# Designing a minibinder for late endosomal/lysosomal adaptor and MAPK and MTOR activator 5 from Neocallimastigaceae

Target sequence: MENQFENTIQKYSSMEDVKGILVTDNNGLCLGCKGTINSNKAAYVSSLVNRAQSISLDNSKPTISIETDNTNFLISSENEIMVALAKQKMNN

Starting binder: NKFLRLLKIMYNQASPEEQKLVRKAYRFYKRLRKRGIDIKSIEGPLPKKFTSKEYKNLYETAMLIYAFFFGPEEAEELAEEEEEDDDFFN

Predicted structure:
């Protein structure tokens, strides 16, 4: 896990339409956050992935997609970390 | 909306007790929509049969999304409101 969350943060932080990111472990510990997502959301992100995973059939990780007026939120996991992205909608 | 499709799929297979959980999840969805937030989807392979565990997790997922935006106190208050009839599942 040493390089994975650094690589994940670097990957998403460099994307132009990403205005916020939060990364947690399975227990809701914030491993890093940037931009429009506050670190106090870490427990919600981990809980959301874990609850949504139990609705899915196999070992695949679900992606939760939420739309607001200006922002699309994507919540999922990669490997053993949980990721929430806030992406700016492109019609501004 | 794939999330609303998921709600209908789960409702149609549900026992009366499990249908209550689906209606509670829909209550959270409706309140989110009134406040400008749309749960679009929970993407992943679906089981062919849902157990009571999946129905509880559906409800809790919707409640946690609400709490993510508006805080746990509002989510708990909405969770304790009496159920309203709605034509969505009819």
């Amino acid at each position: 896990m040493e390089n994975q969350f650094e690589n994940t943060i670097q990957k998403y932080s460099s994307m132009e339409d990403v205005k916020g990111i939060l990364v947690t472990d399975n227990n809701g510990l914030c491993l890093g956050c940037k931009g429009t997502i506050n670190s106090n959301k870490a427990a919600y992100v981990s809980s959301l992935v874990n609850r949504a995973q139990s609705i899915s059939l196999d070992n695949s990780k679900p992606t939760i997609s939420i739309e607001t007026d200006n922002t699309n939120f994507l919540i999922s996991s990669e490997n053993e970390i949980m990721v929430a992205l806030a992406k700016q909608k492109m019609n501004n | 909306n794939k999330f609303l499709r998921l709600l209908k799929i789960m409702y149609n297979q549900a026992s009366p007790e499990e249908q209550k959980l689906v209606r509670k999840a829909y209550r959270f969805y409706k309140r989110l929509r009134k406040r400008g937030i749309d749960i679009k989807s929970i993407e992943g392979p679906l089981p062919k049969k849902f157990t009571s565990k999946e129905y509880k997790n559906l409800y809790e997922t919707a409640m946690l999304i609400y709490a993510f935006f508006f805080g746990p106190e509002e989510a708990e208050e909405l969770a304790e409101e009496e159920e309203e009839d709605d034509d969505f599942f009819n």

None of these binders has been made or tested, and all structures and binding effects are predictions.

## The binder's strand and the surrounding contacts

Do the mutations I39L and L58I give the target a stronger partner than the template, the best design so far? Binder Ile39, in a strand, grazes target Ser65, while Leu58, in the third helix, rests on target Ile55. No, the variant is predicted to be equivalent. Leu39 only brushes target Ile64, Ser65 and Ile66, and Ile58 keeps the Ile55 contact, so these swaps between isomers seem to add little.

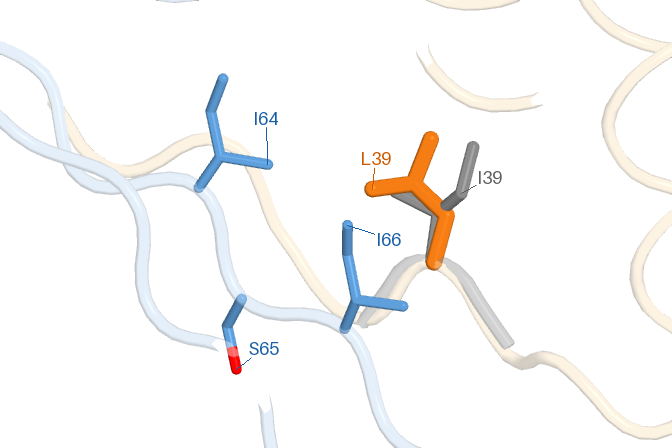
I39L beside target Ile64, Ser65 and Ile66, with the old side chain gray, the new one orange and target residues blue. The close-ups each come from a single predicted structure, whose polar contacts are dashed; the text goes by what most predictions agree on, which may be fewer bonds.

What is E60L likely to do to binding? In the third helix, Glu60 lies against target Arg51 and forms a salt bridge with it. Likely nothing. Leucine still packs there, and binder Asn57 gains a hydrogen bond to Arg51, perhaps offsetting the lost charge pair.

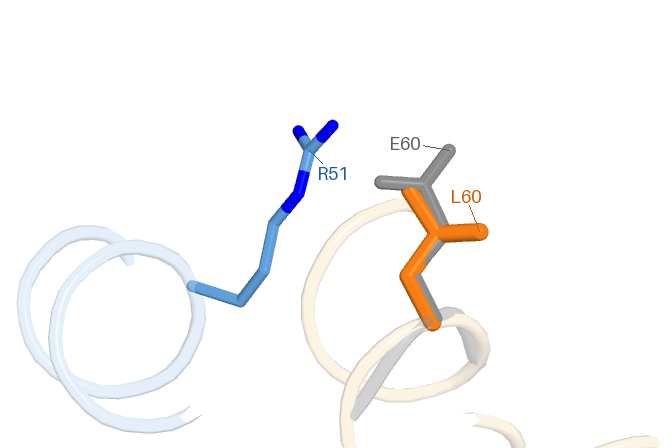
E60L beside target Arg51.

What is the likely effect of G36Y? Gly36, in a binder loop, skims target Glu67, Thr68 and Asp69. No real change in binding is predicted. Tyrosine reaches Asp69, but a charged loop residue probably offers a ring little reward.

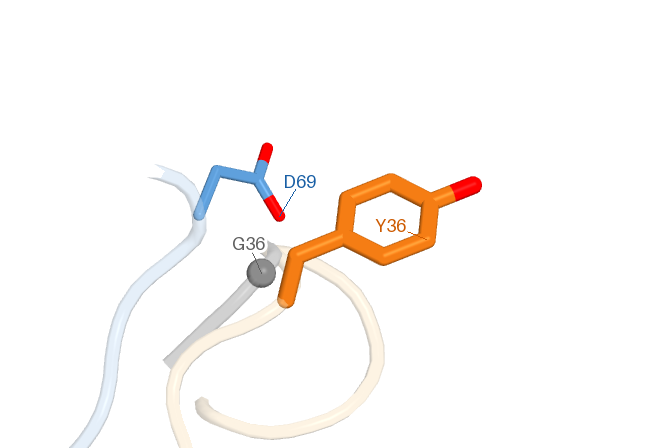
G36Y beside target Asp69.

Does A67Y make a stronger partner? Ala67, in the binder's third helix, sits against target Tyr44. No, the computed binding is comparable. The new ring meets the same tyrosine and binder Phe68 adds a contact with target Val45, yet alanine appears sufficient.

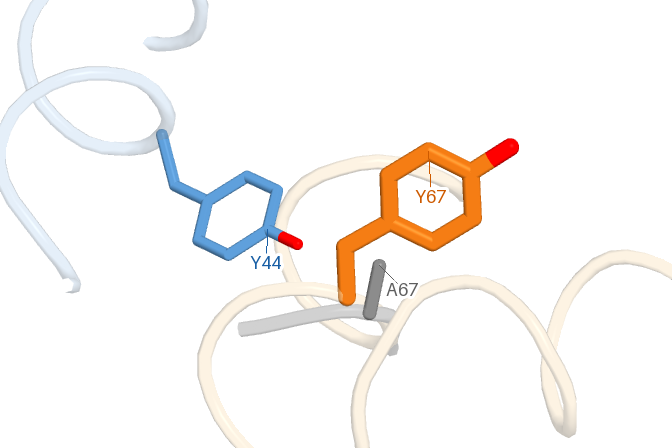
A67Y beside target Tyr44.

What are D38F and S41E likely to do? Binder Asp38 and Ser41 form backbone hydrogen bonds with target strand residues Glu67 and Ser65, and Asp38 sits near Glu67's like charge. Binding is expected to hold steady. Phe38 packs on Glu67 without that repulsion, and both backbone bonds survive, suggesting that strand pairing matters more than these side chains.

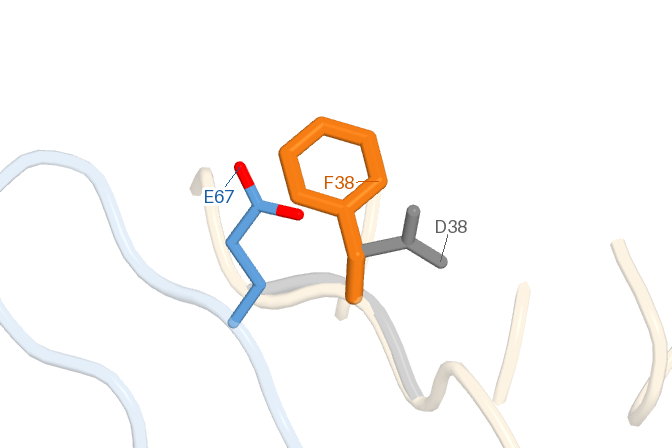
D38F beside target Glu67.

## Along the target's helix

What is the likely effect of P72G? Pro72, in the binder's fourth helix, makes glancing contact with target Tyr44. Predicted binding hardly moves. Glycine's backbone hydrogen-bonds to Tyr44, though its flexibility may cancel any benefit.

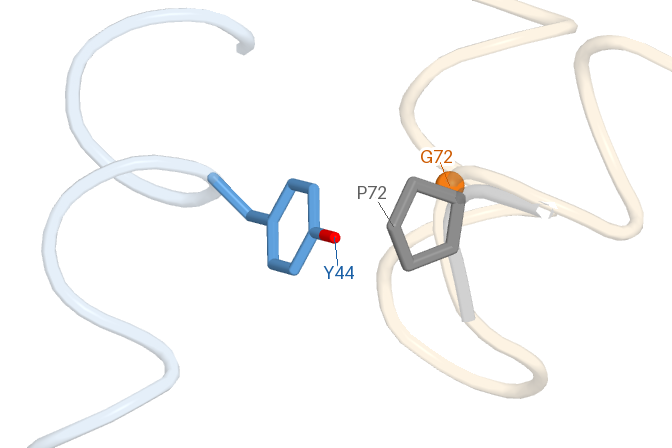
P72G beside target Tyr44.

Does T61I give the target a stronger partner? Thr61, in the third helix, sits at the edge of contact with target Leu48, Arg51, Ala52 and Ile55. Yes, the variant is predicted to be stronger, and it becomes the template. Isoleucine packs against Leu48, Arg51 and Ala52. Nearby, binder Asn57 settles onto target Ile55 and Leu64 onto target Tyr44, while Leu58 eases away from Ile55. Replacing a small polar side chain with a larger hydrocarbon probably fills this mostly nonpolar patch better.

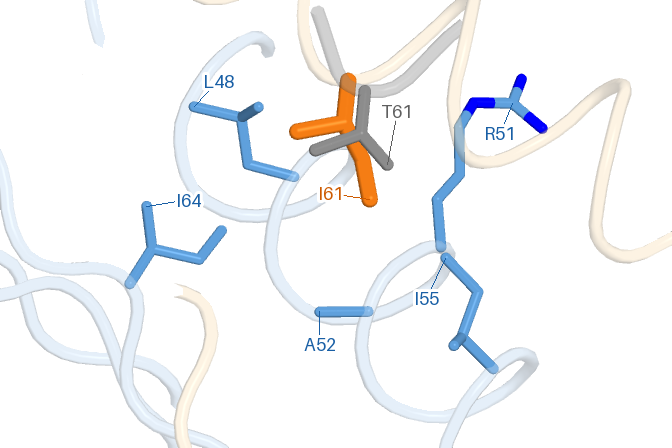
T61I among target Leu48, Arg51, Ala52, Ile55 and Ile64.

## The loop before the strand

What is I37V likely to do to binding? Binder Ile37 leans on target Thr68. Likely nothing. Valine keeps the contact, so the extra carbon seems dispensable.

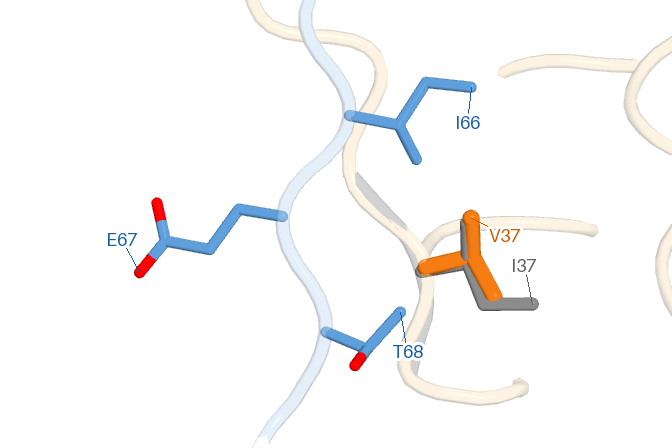
I37V near target Ile66, Glu67 and Thr68.

## Around target Arg51 and Ile55

What is the likely effect of K53R with L58M? In the third helix, Lys53 has no lasting target contact, and Leu58 now only grazes target Ile55. The prediction is essentially unchanged. Arg53 also stays clear, while Met58 and binder Phe50 pack on Ile55. That residue already has binder neighbors, which may limit the value of more.

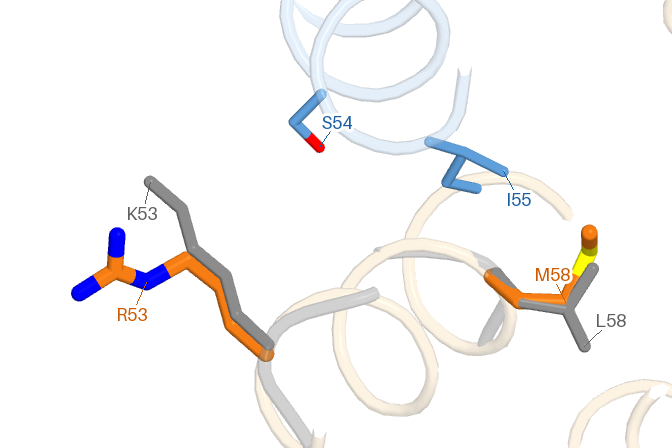
L58M and K53R, with target Ser54 and Ile55.

Does E60R make a stronger partner? The template's Glu60 still packs and pairs charges with target Arg51. No, an equivalent one is predicted. Arginine keeps the packing but puts two positive charges close together. As with leucine, the salt bridge from this position appears expendable.

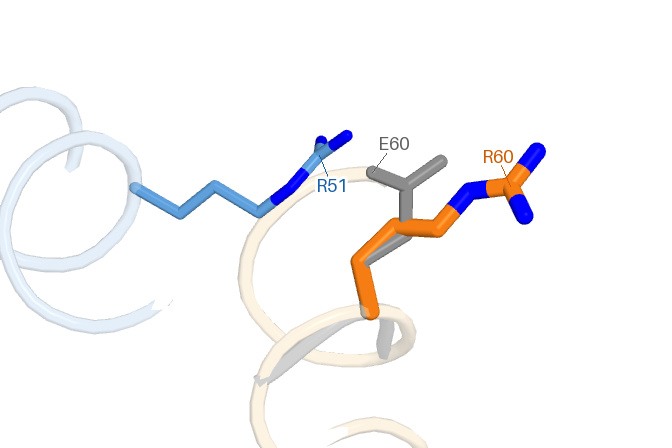
E60R beside target Arg51.

What are E54Q and N57E likely to do to binding? Both lie in the third helix, where Glu54 touches target Ile55, and Asn57 hydrogen-bonds to target Arg51 and Ser54 while packing on Arg51 and Ile55. They are predicted to enhance it, and this variant becomes the template. Gln54 adds a hydrogen bond to Ser54's backbone, Glu57 trades asparagine's hydrogen bonds for a salt bridge with Arg51, and binder Phe50 meets Ile55. A neutral amide can donate a bond to backbone oxygen, and glutamate complements arginine. Either could explain the gain, since neither mutation is tried alone.

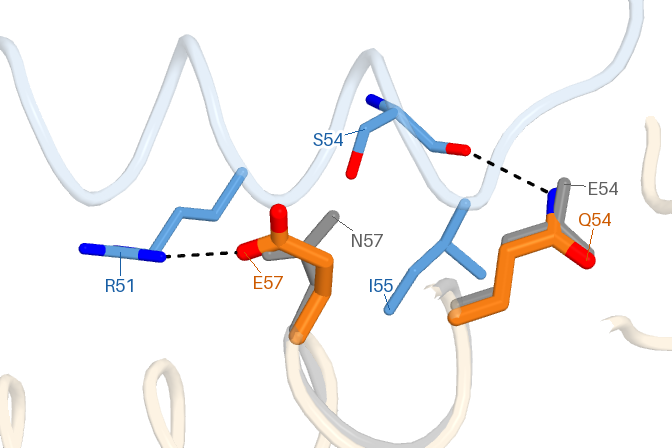
N57E and E54Q beside target Arg51, Ser54 and Ile55.

What is the likely effect of E57R with F69S? Glu57 holds that salt bridge, and Phe69, in the same helix, nestles against target Ile66, Thr68 and Phe73. A loss in binding is predicted, so the template stays. Arg57 packs on target Arg51, Ser54 and Ile55 but cannot form the bridge, which binder Glu60 takes up. Ser69 makes no consistent contact. The charge reversal, the missing ring or both may be responsible.

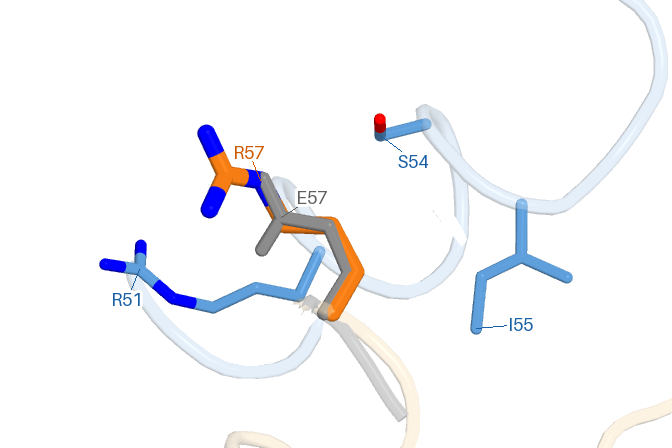
E57R beside target Arg51, Ser54 and Ile55.

Does E60D yield a stronger partner? In this template, Glu60 touches target Arg51 without a salt bridge. No, modelled binding stays level. The shorter aspartate does form a bridge, again suggesting that charge pairing from position 60 counts for little.

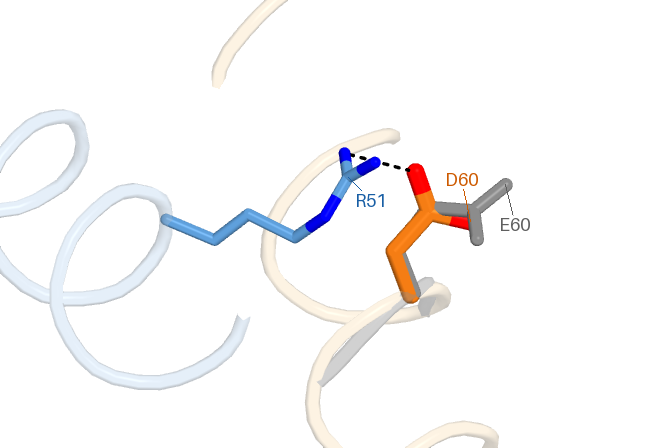
E60D beside target Arg51.

## The strand and the loop after it

What are I42L and L46F likely to do? The strand's Ile42 now lightly touches target Ala52, Pro62, Thr63 and Ile64, while the loop's Leu46 brushes target Ile55 and Leu57. Likely nothing to binding. Leu42 packs on Ala52 and Ile64, and Phe46 on Ile55. The contacts do not explain why this closer fit brings no gain.

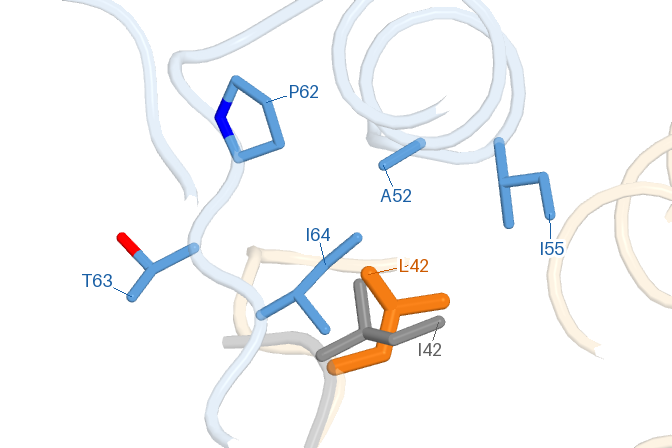
I42L among target Ala52, Ile55, Pro62, Thr63 and Ile64.

What is the likely effect of P47F? Pro47, in that binder loop, rests on target Leu57. No real change in binding is expected. Phenylalanine spreads over target Ile55, Ser56 and Leu57 and makes a backbone hydrogen bond with Ile55. However, binder Phe50 and Glu57 lose their packing on Ile55, so contacts may simply be traded.

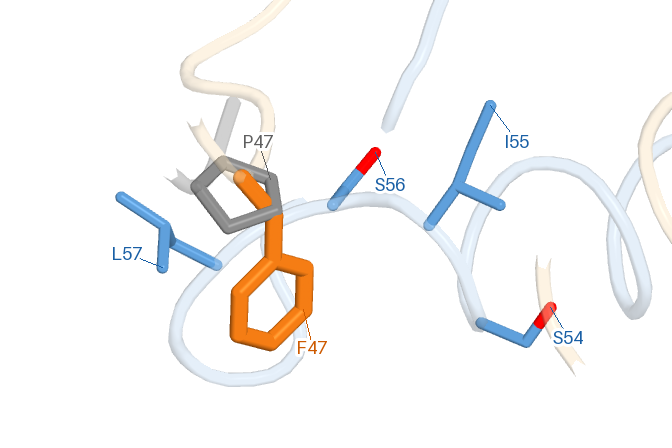
P47F beside target Ser54, Ile55, Ser56 and Leu57.

## Near target Tyr44 and Asp69

Do G36L and A67Q make a stronger partner? Binder Gly36 skirts target Glu67, Thr68 and Asp69, and Ala67 contacts target Tyr44. No, the predicted binding is similar. Leu36 reaches Asp69 and Gln67 stays on Tyr44. As with the earlier tyrosines, extra bulk seems tolerated but unrewarded.

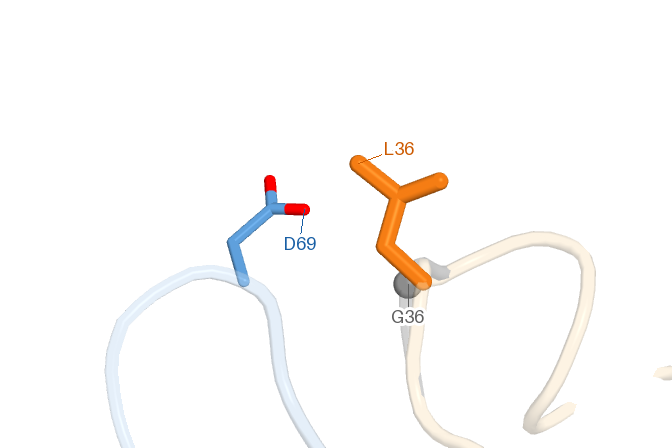
G36L beside target Asp69.

What are F68L and F69Y likely to do to binding? Binder Phe68 packs on target Lys41, Tyr44 and Phe73, with a backbone hydrogen bond to Lys41, while Phe69 contacts target Ile66, Thr68 and Phe73. They are predicted to diminish it, and the template stays. Leu68 loses the hydrogen bond, Tyr69 keeps only Ile66, and neither packs on Phe73. Breaking up this aromatic cluster is a plausible cause, though each mutation's share is unknown.

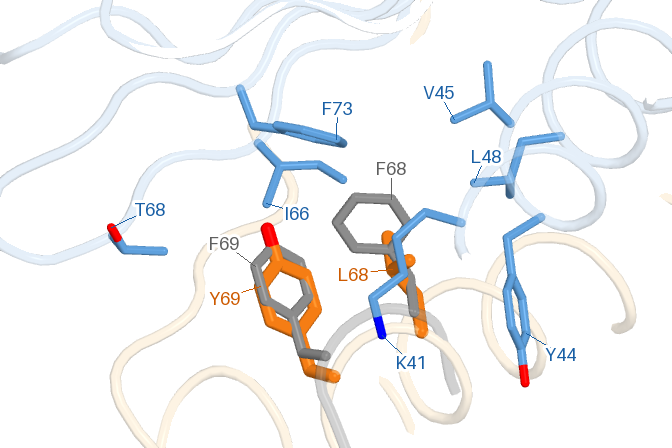
F68L and F69Y among target Lys41, Tyr44, Val45, Leu48, Ile66, Thr68 and Phe73.

## What this target wants from a binder

The best design carries T61I, E54Q and N57E. It is predicted to bind far better than the start, with a confidently modelled interface.

Final binder: NKFLRLLKIMYNQASPEEQKLVRKAYRFYKRLRKRGIDIKSIEGPLPKKFTSKQYKELYEIAMLIYAFFFGPEEAEELAEEEEEDDDFFN

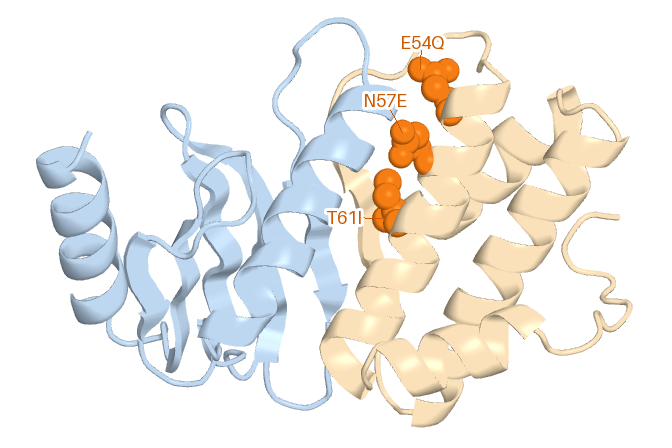
The final complex, with the target pale blue, the binder pale orange and side chains that differ from the start as orange spheres.

The predictions favor a binder that pairs a strand with target Thr63, Ser65 and Glu67 through backbone hydrogen bonds and lays a nonpolar helix face alongside. The clearest preference is for isoleucine over threonine at binder position 61, against target Leu48, Arg51 and Ala52. Binder Leu64 and Ile65, never varied, extend that face, and Phe68 and Phe69 complete it around target Phe73. On the polar side, the predictions favor Gln54 and Glu57 together, bonding to the target's Ser54 backbone and Arg51.

Binder positions 36, 60 and 67 accept varied side chains without predicted gain, as does the added packing on target Ile55 from positions 46, 47 and 58. The combinations to avoid are those predicted to weaken binding: arginine at 57 with serine at 69, and leucine at 68 with tyrosine at 69. Both give up Phe69, so keeping both phenylalanines and Glu57 is the cautious choice.